Interviewer: What surface does this nanobody cover on its target, a DUF600 family protein from Enterobacterales?

Designer: It covers a helix near the N-terminus and a neighbouring strand, with hydrophobic side chains between them and charged ones around the rim. Every structure and outcome here is computed by a predictive model, not measured.

Interviewer: The target sequence is: MSLDDKIYAEIGQLLFNAAPDDAKKIIMDAQLSLDGNCCQFKYNYINDSNDKHWFLPEDGLTDHKLRELLVSLRQFFVENIHSEQPPHWSGCIVTVDVEKMKLNVDFKYED

The starting nanobody, numbered sequentially rather than by an antibody scheme, is: EVQLVESGGGLVQPGGSLRLSCAASGFDFGFFYMSWVRQAPGKGLEWIGRINSKGTTKYNPSLKSLVTISRDNSKNTLYLQMNSLRAEDTATYYCAKLVFQLEDDDDPNAITYWGQGTTVTVSS

This is the structural model for those sequences.
């Protein structure tokens, strides 16, 4: 198992644990600073009726853990991944499908 | 390292009941989804069900009335209660740790961790 697979798995599990029990999809919109010391998060979920609601994690450490995972993931890109985009992405949108136990990550880059 | 050790298998008569245990170590057990699967001799894997970190279960519809999955996070232990056992329930039973994966990852088994299994034989 590669290092980035472990990071994605931990992100997915943290988001699942933080979301309301009726969430079928979970959406995290993250904006990570260049030095990695700050990250702004917005959290939404979609319930069984397809309604979208915002939420905040009850555990005060969730944002800290997710920021550390995103810092680690960005460092992984710098060290290991060749792409057409600069490896210093500025944020991401993570969508978790709870039923499938899958996530999708759309990286953001600054202009 | 992740270790999953199943126990509680053995010989049981038809109509009987059995409780299997899975002792987990090497990870934060209460944080993850856990699952039970089985493999009858000469057959493929059959999913029994899963239990999430919050205790919510989902079962294979064909087995739903016969099985109950539970967990005790203080003991790092997963349980499978089976009732009204039949000869067709003879199998090796495995517990598994499930993880989230990227949607575009084409390796459906890459992150699932498995125990060694415990064998249940239903026979008169």
């Amino acid at each position: 198992m590669s290092l980035d697979d472990k990071i994605y798995a931990e992100i997915g599990q943290l988001l699942f644990n933080a979301a309301p029990d009726d969430a079928k999809k979970i959406i995290m919109d993250a904006q990570l600073s260049l030095d990695g010391n700050c990250c702004q998060f917005k959290y939404n979920y979609i319930n069984d009726s397809n309604d979208k609601h915002w939420f905040l994690p009850e555990d005060g450490l969730t944002d800290h853990k997710l920021r550390e995972l995103l810092v680690s993931l960005r460092q992984f890109f710098v060290e290991n991944i060749h792409s057409e985009q600069p490896p210093h992405w500025s944020g991401c949108i993570v969508t978790v499908d709870v039923e499938k136990m899958k996530l999708n990550v759309d990286f953001k880059y600054e202009d | 390292e992740v270790q999953l050790v199943e126990s509680g298998g053995g010989l049981v008569q038809p109509g009987g009941s059995l409780r299997l245990s899975c002792a987990a170590s090497g990870f934060d057990f209460g944080f993850f989804y856990m699952s039970w699967v089985r493999q009858a001799p000469g057959k493929g894997l059959e999913w029994i069900g899963r239990i999430n970190s919050k205790g919510t279960t989902k079962y294979n519809p064909s087995l739903k009335s016969l099985v109950t999955i539970s967990r005790d996070n203080s003991k790092n232990t997963l349980y499978l209660q089976m009732n009204s056992l039949r000869a067709e329930d003879t199998a090796t039973y495995y517990c598994a740790k499930l993880v989230f994966q990227l949607e575009d990852d084409d390796d459906p088994n890459a992150i699932t961790y498995w125990g060694q299994g415990t064998t249940v034989t239903v026979s008169s």

Is the F100Y variant worse at binding than this starting design?

Designer: Yes, it is predicted to be worse. In CDR3, the binder's Phe100 nestles among the target's Gly12, Gln13, Phe16, Val96 and Met101. With tyrosine, the binder cannot be placed reliably. The added hydroxyl probably suits this largely nonpolar pocket poorly.

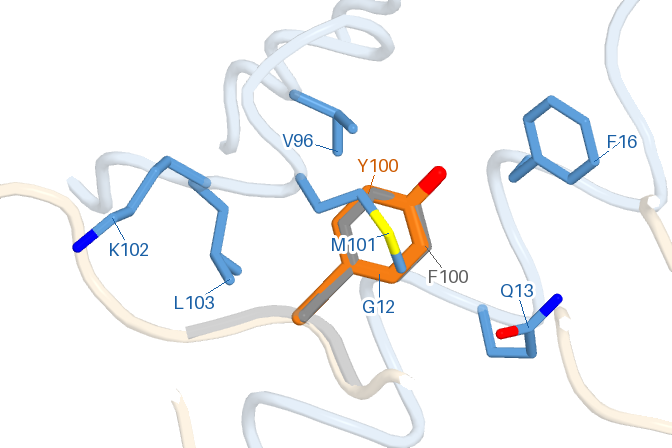
F100Y is shown with the old side chain gray, the new one orange, and target residues, including Phe16, Val96 and Met101, blue. Each close-up shows one of several predicted models, with close polar atoms joined by dashes; a bond that most other predictions lack is treated as absent in the text.

Interviewer: True or false: N52F with D105F would boost affinity.

Designer: False; predicted affinity goes down. The binder's Asn52, in CDR2, rests against target Phe16, while its Asp105, in CDR3, sits near the like-charged target Asp5. Removing that repulsion sounds helpful, but the modelled complex becomes uncertain, and neither mutation can be blamed alone.

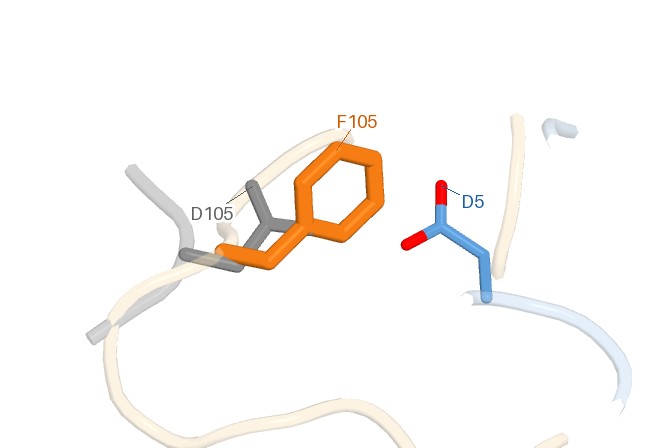
D105F is shown with target Asp5.

Interviewer: Would E103N make a stronger or a weaker candidate?

Designer: Weaker, the prediction suggests. The binder's Glu103, in CDR3, hydrogen-bonds to target Leu103, backbone to backbone. Asparagine could in principle do the same, yet this design has no dependable placement. The contacts don't explain why.

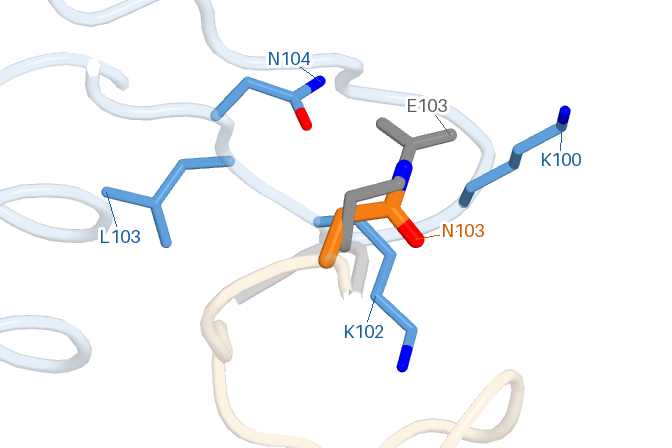
E103N is shown with target Lys102, Leu103 and Asn104.

Interviewer: Is the design with F32Y and Y33W worse at binding than the start?

Designer: No, it is predicted to be better, and it becomes the current lead. In CDR1, Tyr32 keeps phenylalanine's contact with target Gln13, and its hydroxyl adds a hydrogen bond to target Glu10. The binder's Trp33 covers target Phe16 and Met101, as tyrosine does, and its larger ring also reaches Val98. Either mutation, or both, could supply the gain.

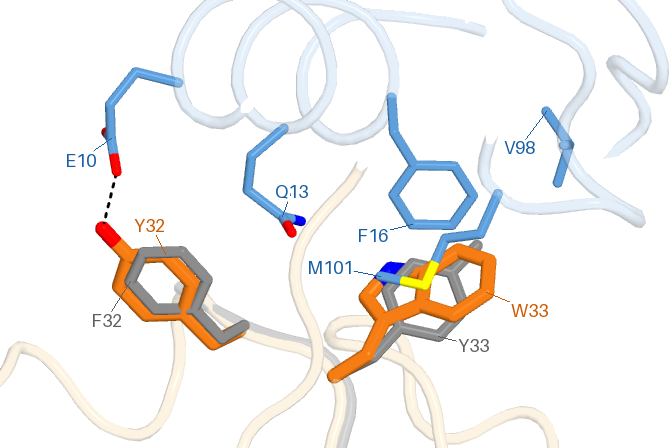
Y33W and F32Y are shown with target Glu10, Gln13, Phe16, Val98 and Met101.

Interviewer: True or false: adding N52V and F100H would raise affinity.

Designer: False; computed affinity falls steeply. Both original residues touch target Phe16, and their replacements leave the binding arrangement unclear. I suspect the smaller, more polar histidine in the hydrophobic pocket, though valine may contribute.

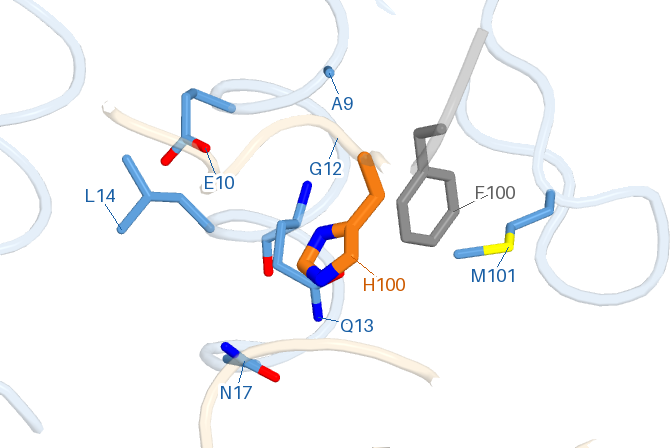
F100H, laid onto the earlier design's pose, is shown with target Gly12, Gln13 and Met101.

Interviewer: Would N52Y alone give a stronger or a weaker binder?

Designer: Weaker, as modelled. Tyrosine lies against target Phe16 just as asparagine does, but the binder's Lys54 loses its own contact with that ring. The bulkier residue may crowd its CDR2 neighbour.

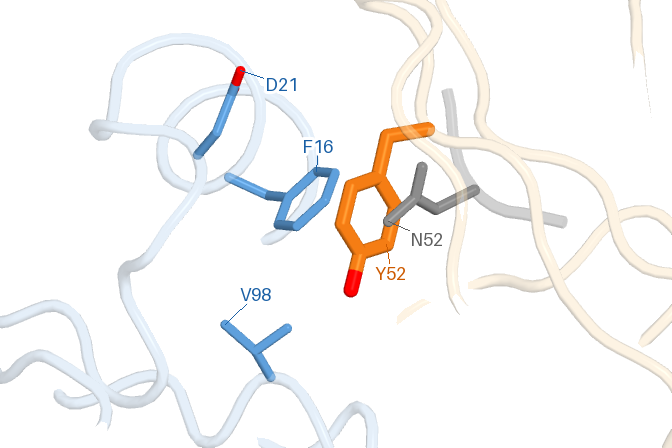
N52Y is shown with target Phe16, Asp21 and Val98.

Interviewer: Does V99I with L102W bind worse than the current lead?

Designer: Yes, it is expected to. In CDR3, Val99 only grazes target Ala9 and Met101, whereas isoleucine presses against Met1 and Ala9. The binder's Leu102 meets target Tyr8 and Leu103; tryptophan keeps Tyr8 and trades Leu103 for Val105 and Phe107. The wider hydrophobic reach brings no net benefit, and the contacts leave the loss unexplained.

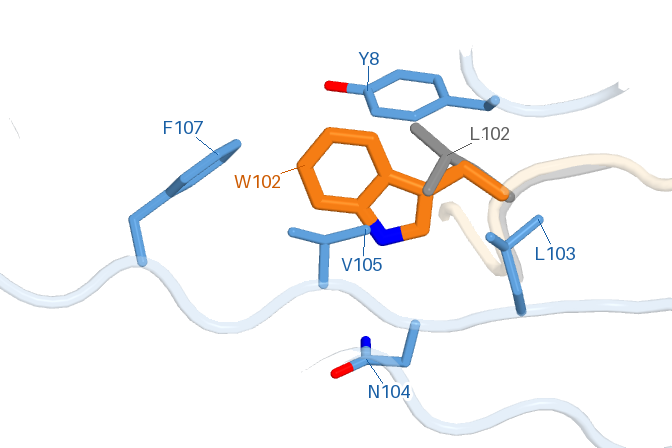
L102W is shown with target Tyr8, Leu103, Val105 and Phe107.

Interviewer: True or false: W33Y with R50K would improve affinity.

Designer: False; modelled affinity drops. Returning to tyrosine gives up target Val98. In CDR2, Arg50 hydrogen-bonds to the backbone of target Glu99, while the shorter lysine merely brushes Glu99 and Met101 despite carrying the same charge. The binder's Val99 settles against target Ala9, apparently too little to compensate.

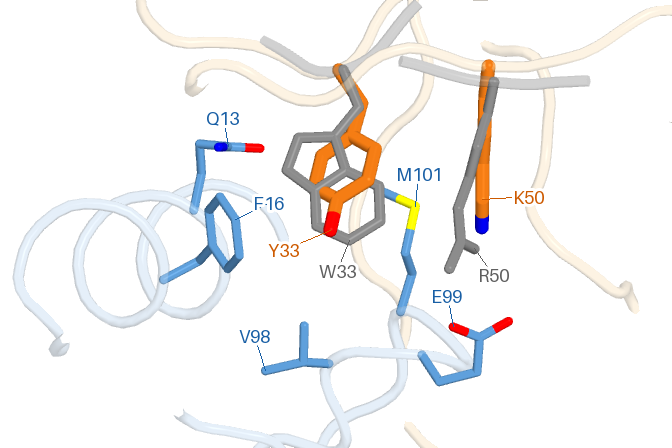
W33Y and R50K are shown with target Phe16, Val98, Glu99 and Met101.

Interviewer: Would F100E be a stronger or a weaker candidate?

Designer: Far weaker, by prediction, with no trustworthy placement on the target. The ring that lies against target Phe16, Val96 and Met101 gives way to a carboxylate, and burying a charge there is probably costly.

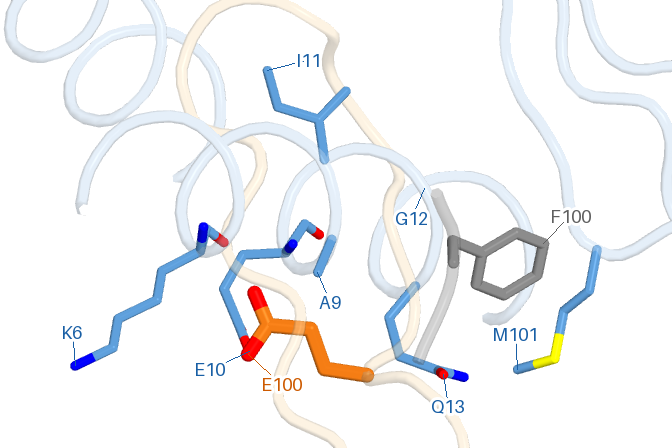
F100E, laid onto the earlier design's pose, is shown with target Ala9, Gly12, Gln13 and Met101.

Interviewer: Is F31Y with F100W worse at binding than the current lead?

Designer: Yes, it is predicted to be much worse. In CDR1, Tyr31 gains a hydrogen bond to target Glu10 but loses phenylalanine's contact with Leu14 and backbone bond to Asn17. The binder's Trp100 keeps the pocket contacts, adds target Ala9, Val98 and Lys102, and hydrogen-bonds to Gln13. Touching more need not mean fitting better: the ring may be too large, though the two mutations' effects cannot be separated.

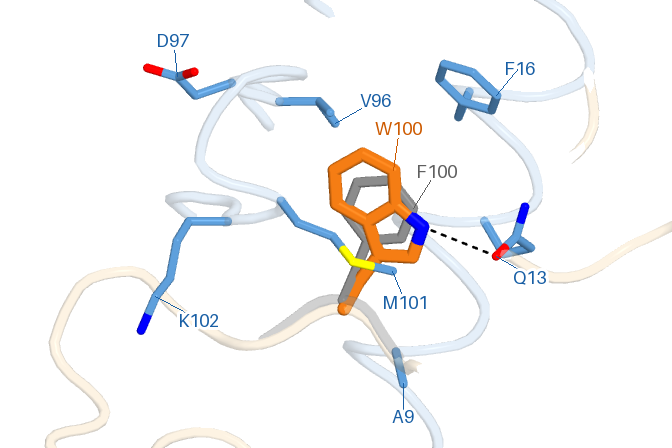
F100W is shown with target Ala9, Gln13, Phe16, Val96 and Met101.

Interviewer: True or false: F100L would boost affinity.

Designer: False; predicted affinity drops sharply, and no reliable complex emerges. Leucine is hydrophobic but lacks the broad, flat ring that fits between the target's helix and its Val96 and Met101. Hydrophobicity alone seems insufficient.

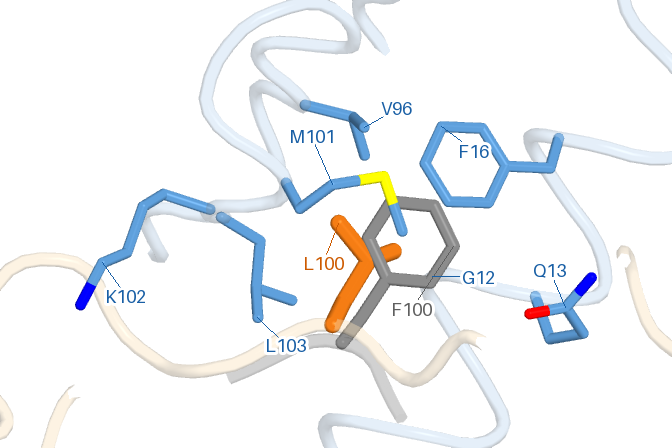
F100L is shown with target Gly12, Phe16, Val96 and Met101.

Interviewer: Would A110N make a stronger or a weaker binder?

Designer: Much stronger, the model suggests, so it becomes the current lead. In CDR3, Ala110 hardly reaches target Met1, whereas asparagine lies against target Met101 and hydrogen-bonds to its backbone. The binder's Arg50 also gains a salt bridge with target Glu99, and its Gln101 a hydrogen bond to target Lys102, while its Ile111 leaves target Met1. The new amide plausibly fastens the loop to the strand.

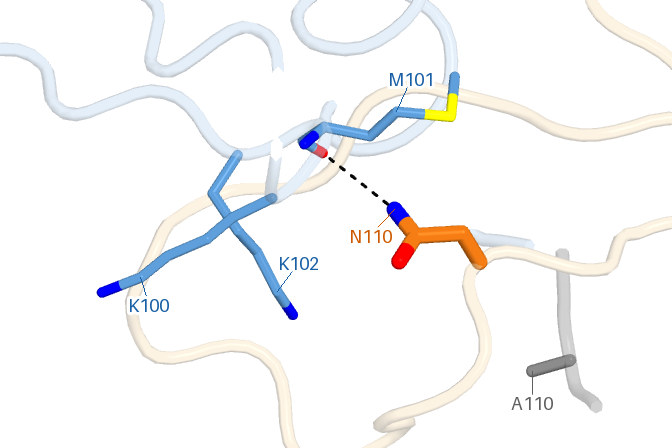
A110N is shown with target Lys100, Met101 and Lys102, the old binder laid onto the new pose.

Interviewer: Is W33F worse at binding than that design?

Designer: No, it is predicted to be about equivalent, and Trp33 stays. Phenylalanine keeps target Phe16 and Met101 and exchanges Val98 for Gln13. Reaching Val98 therefore looks dispensable.

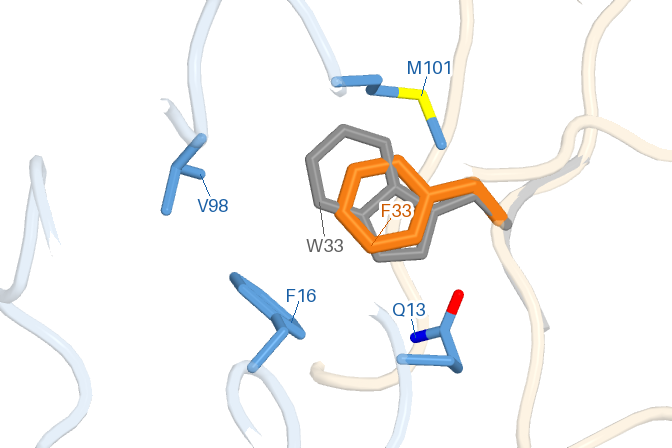
W33F is shown with target Gln13, Phe16, Val98 and Met101.

Interviewer: True or false: T112D would increase affinity.

Designer: True, computed affinity goes up, making this the current lead. Threonine and aspartate at this CDR3 position both just skim target Met1, and the binder's Tyr32 loses some packing against target Glu10. Those contacts don't account for the gain.

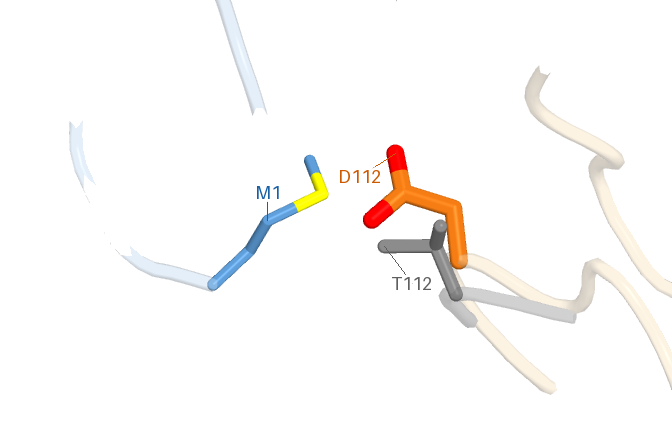
T112D is shown with target Met1.

Interviewer: Would L102M be a stronger or a weaker candidate?

Designer: Neither; it seems equivalent in the prediction, so leucine stays. In the current lead, Leu102 rests on target Tyr8, and flexible methionine additionally reaches target Leu103 and Val105. Extra contact on this patch again brings no evident reward.

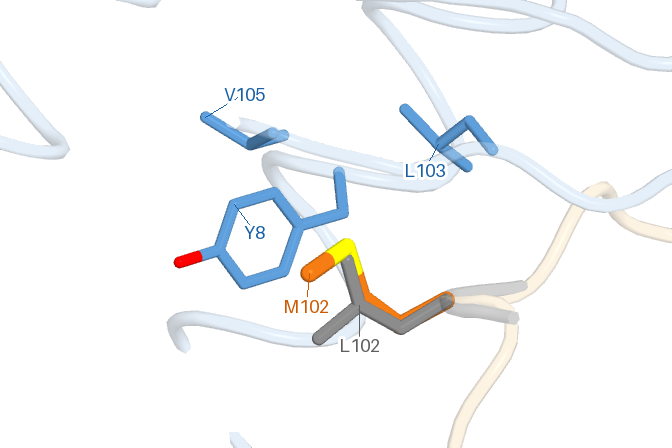
L102M is shown with target Tyr8, Leu103 and Val105.

Interviewer: Does F31S bind worse than the current lead?

Designer: Yes, as modelled. The binder's Phe31 lies across target Gln13, Leu14 and Asn17, with backbone hydrogen bonds to Gln13 and Asn17. Serine retains only the bond to Asn17 and is probably too small to cover this face of the helix.

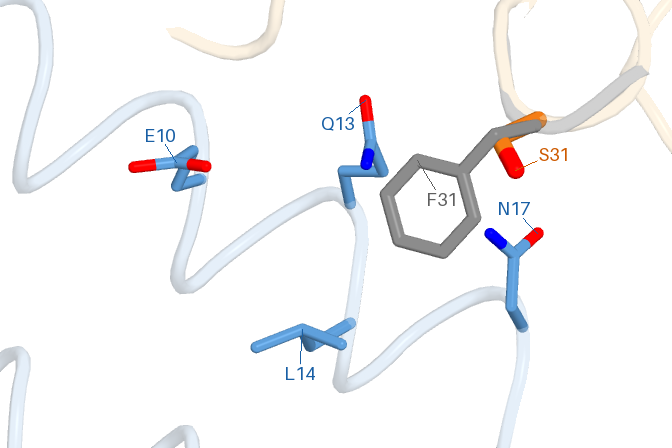
F31S is shown with target Gln13, Leu14 and Asn17.

Interviewer: True or false: F100L together with Q101I would boost affinity.

Designer: False; expected affinity falls a long way, and the binder's position becomes uncertain. Besides the pocket's phenylalanine, this design replaces the binder's Gln101, which pairs with the backbone of target Met101 and Leu103 and hydrogen-bonds to Lys102. F100L is very damaging alone in an earlier design, so isoleucine's share is unknown.

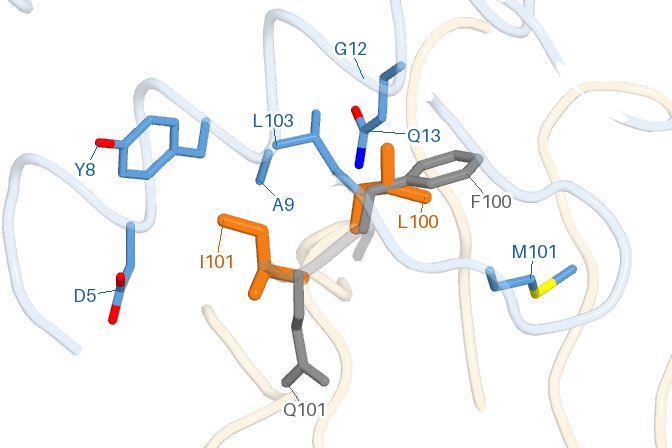
F100L and Q101I are shown with target Gly12, Gln13, Met101 and Leu103.

Interviewer: Would Q101W give a stronger or a weaker binder?

Designer: Far weaker, the prediction says. Tryptophan loses glutamine's hydrogen bonds to target Met101, Lys102 and Leu103 and makes only glancing contact. The binder's Glu103 also loses its backbone bond to target Leu103, and its Asp105 and Asp107 lose theirs to target Lys102. The bulky ring seems to pry CDR3 off the strand.

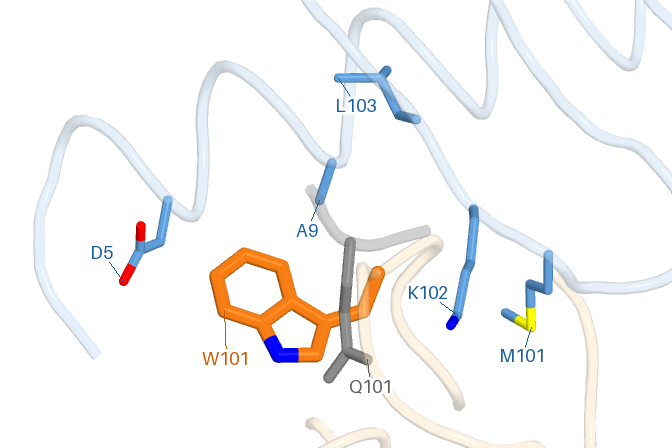
Q101W is shown with target Met101, Lys102 and Leu103.

Interviewer: Which design ranks highest overall?

Designer: The one carrying F32Y, Y33W, A110N and T112D. It is predicted to bind far better than the start, with a confidently modelled interface.

Its sequence is: EVQLVESGGGLVQPGGSLRLSCAASGFDFGFYWMSWVRQAPGKGLEWIGRINSKGTTKYNPSLKSLVTISRDNSKNTLYLQMNSLRAEDTATYYCAKLVFQLEDDDDPNNIDYWGQGTTVTVSS

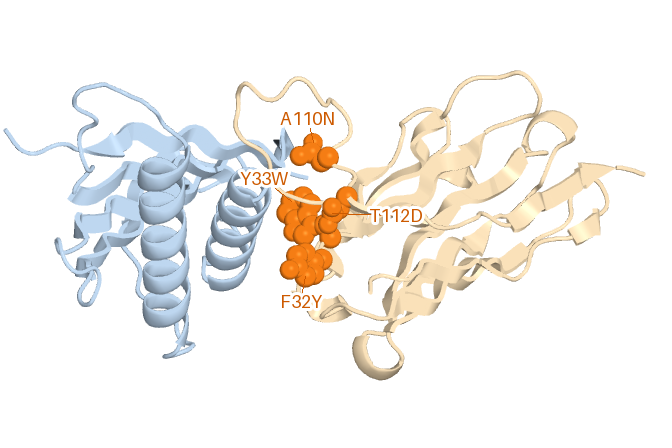
The whole final complex is shown with the target pale blue, the binder pale orange, and side chains that differ from the start as orange spheres.

Interviewer: So what does this target want from a binder?

Designer: The predictions favor phenylalanine at binder position 100, filling the pocket beside target Phe16, Val96 and Met101. They also favor a CDR3 hydrogen-bonded along the target's strand, through the binder's Gln101, its Glu103 backbone and an asparagine at 110.

In CDR1 they favor aromatics: phenylalanine at 31, tyrosine at 32, and tryptophan or phenylalanine at 33. In CDR2 they favor a compact Asn52, with Arg50 and Lys58 facing target Glu99 and Lys54 facing target Asp21. Aspartate at binder position 112 helps for unclear reasons.

They argue against polar, charged or nonaromatic replacements at binder position 100, bulky rings at 52 or 101, and a small side chain at 31. Reaching further from 102 brings no predicted gain.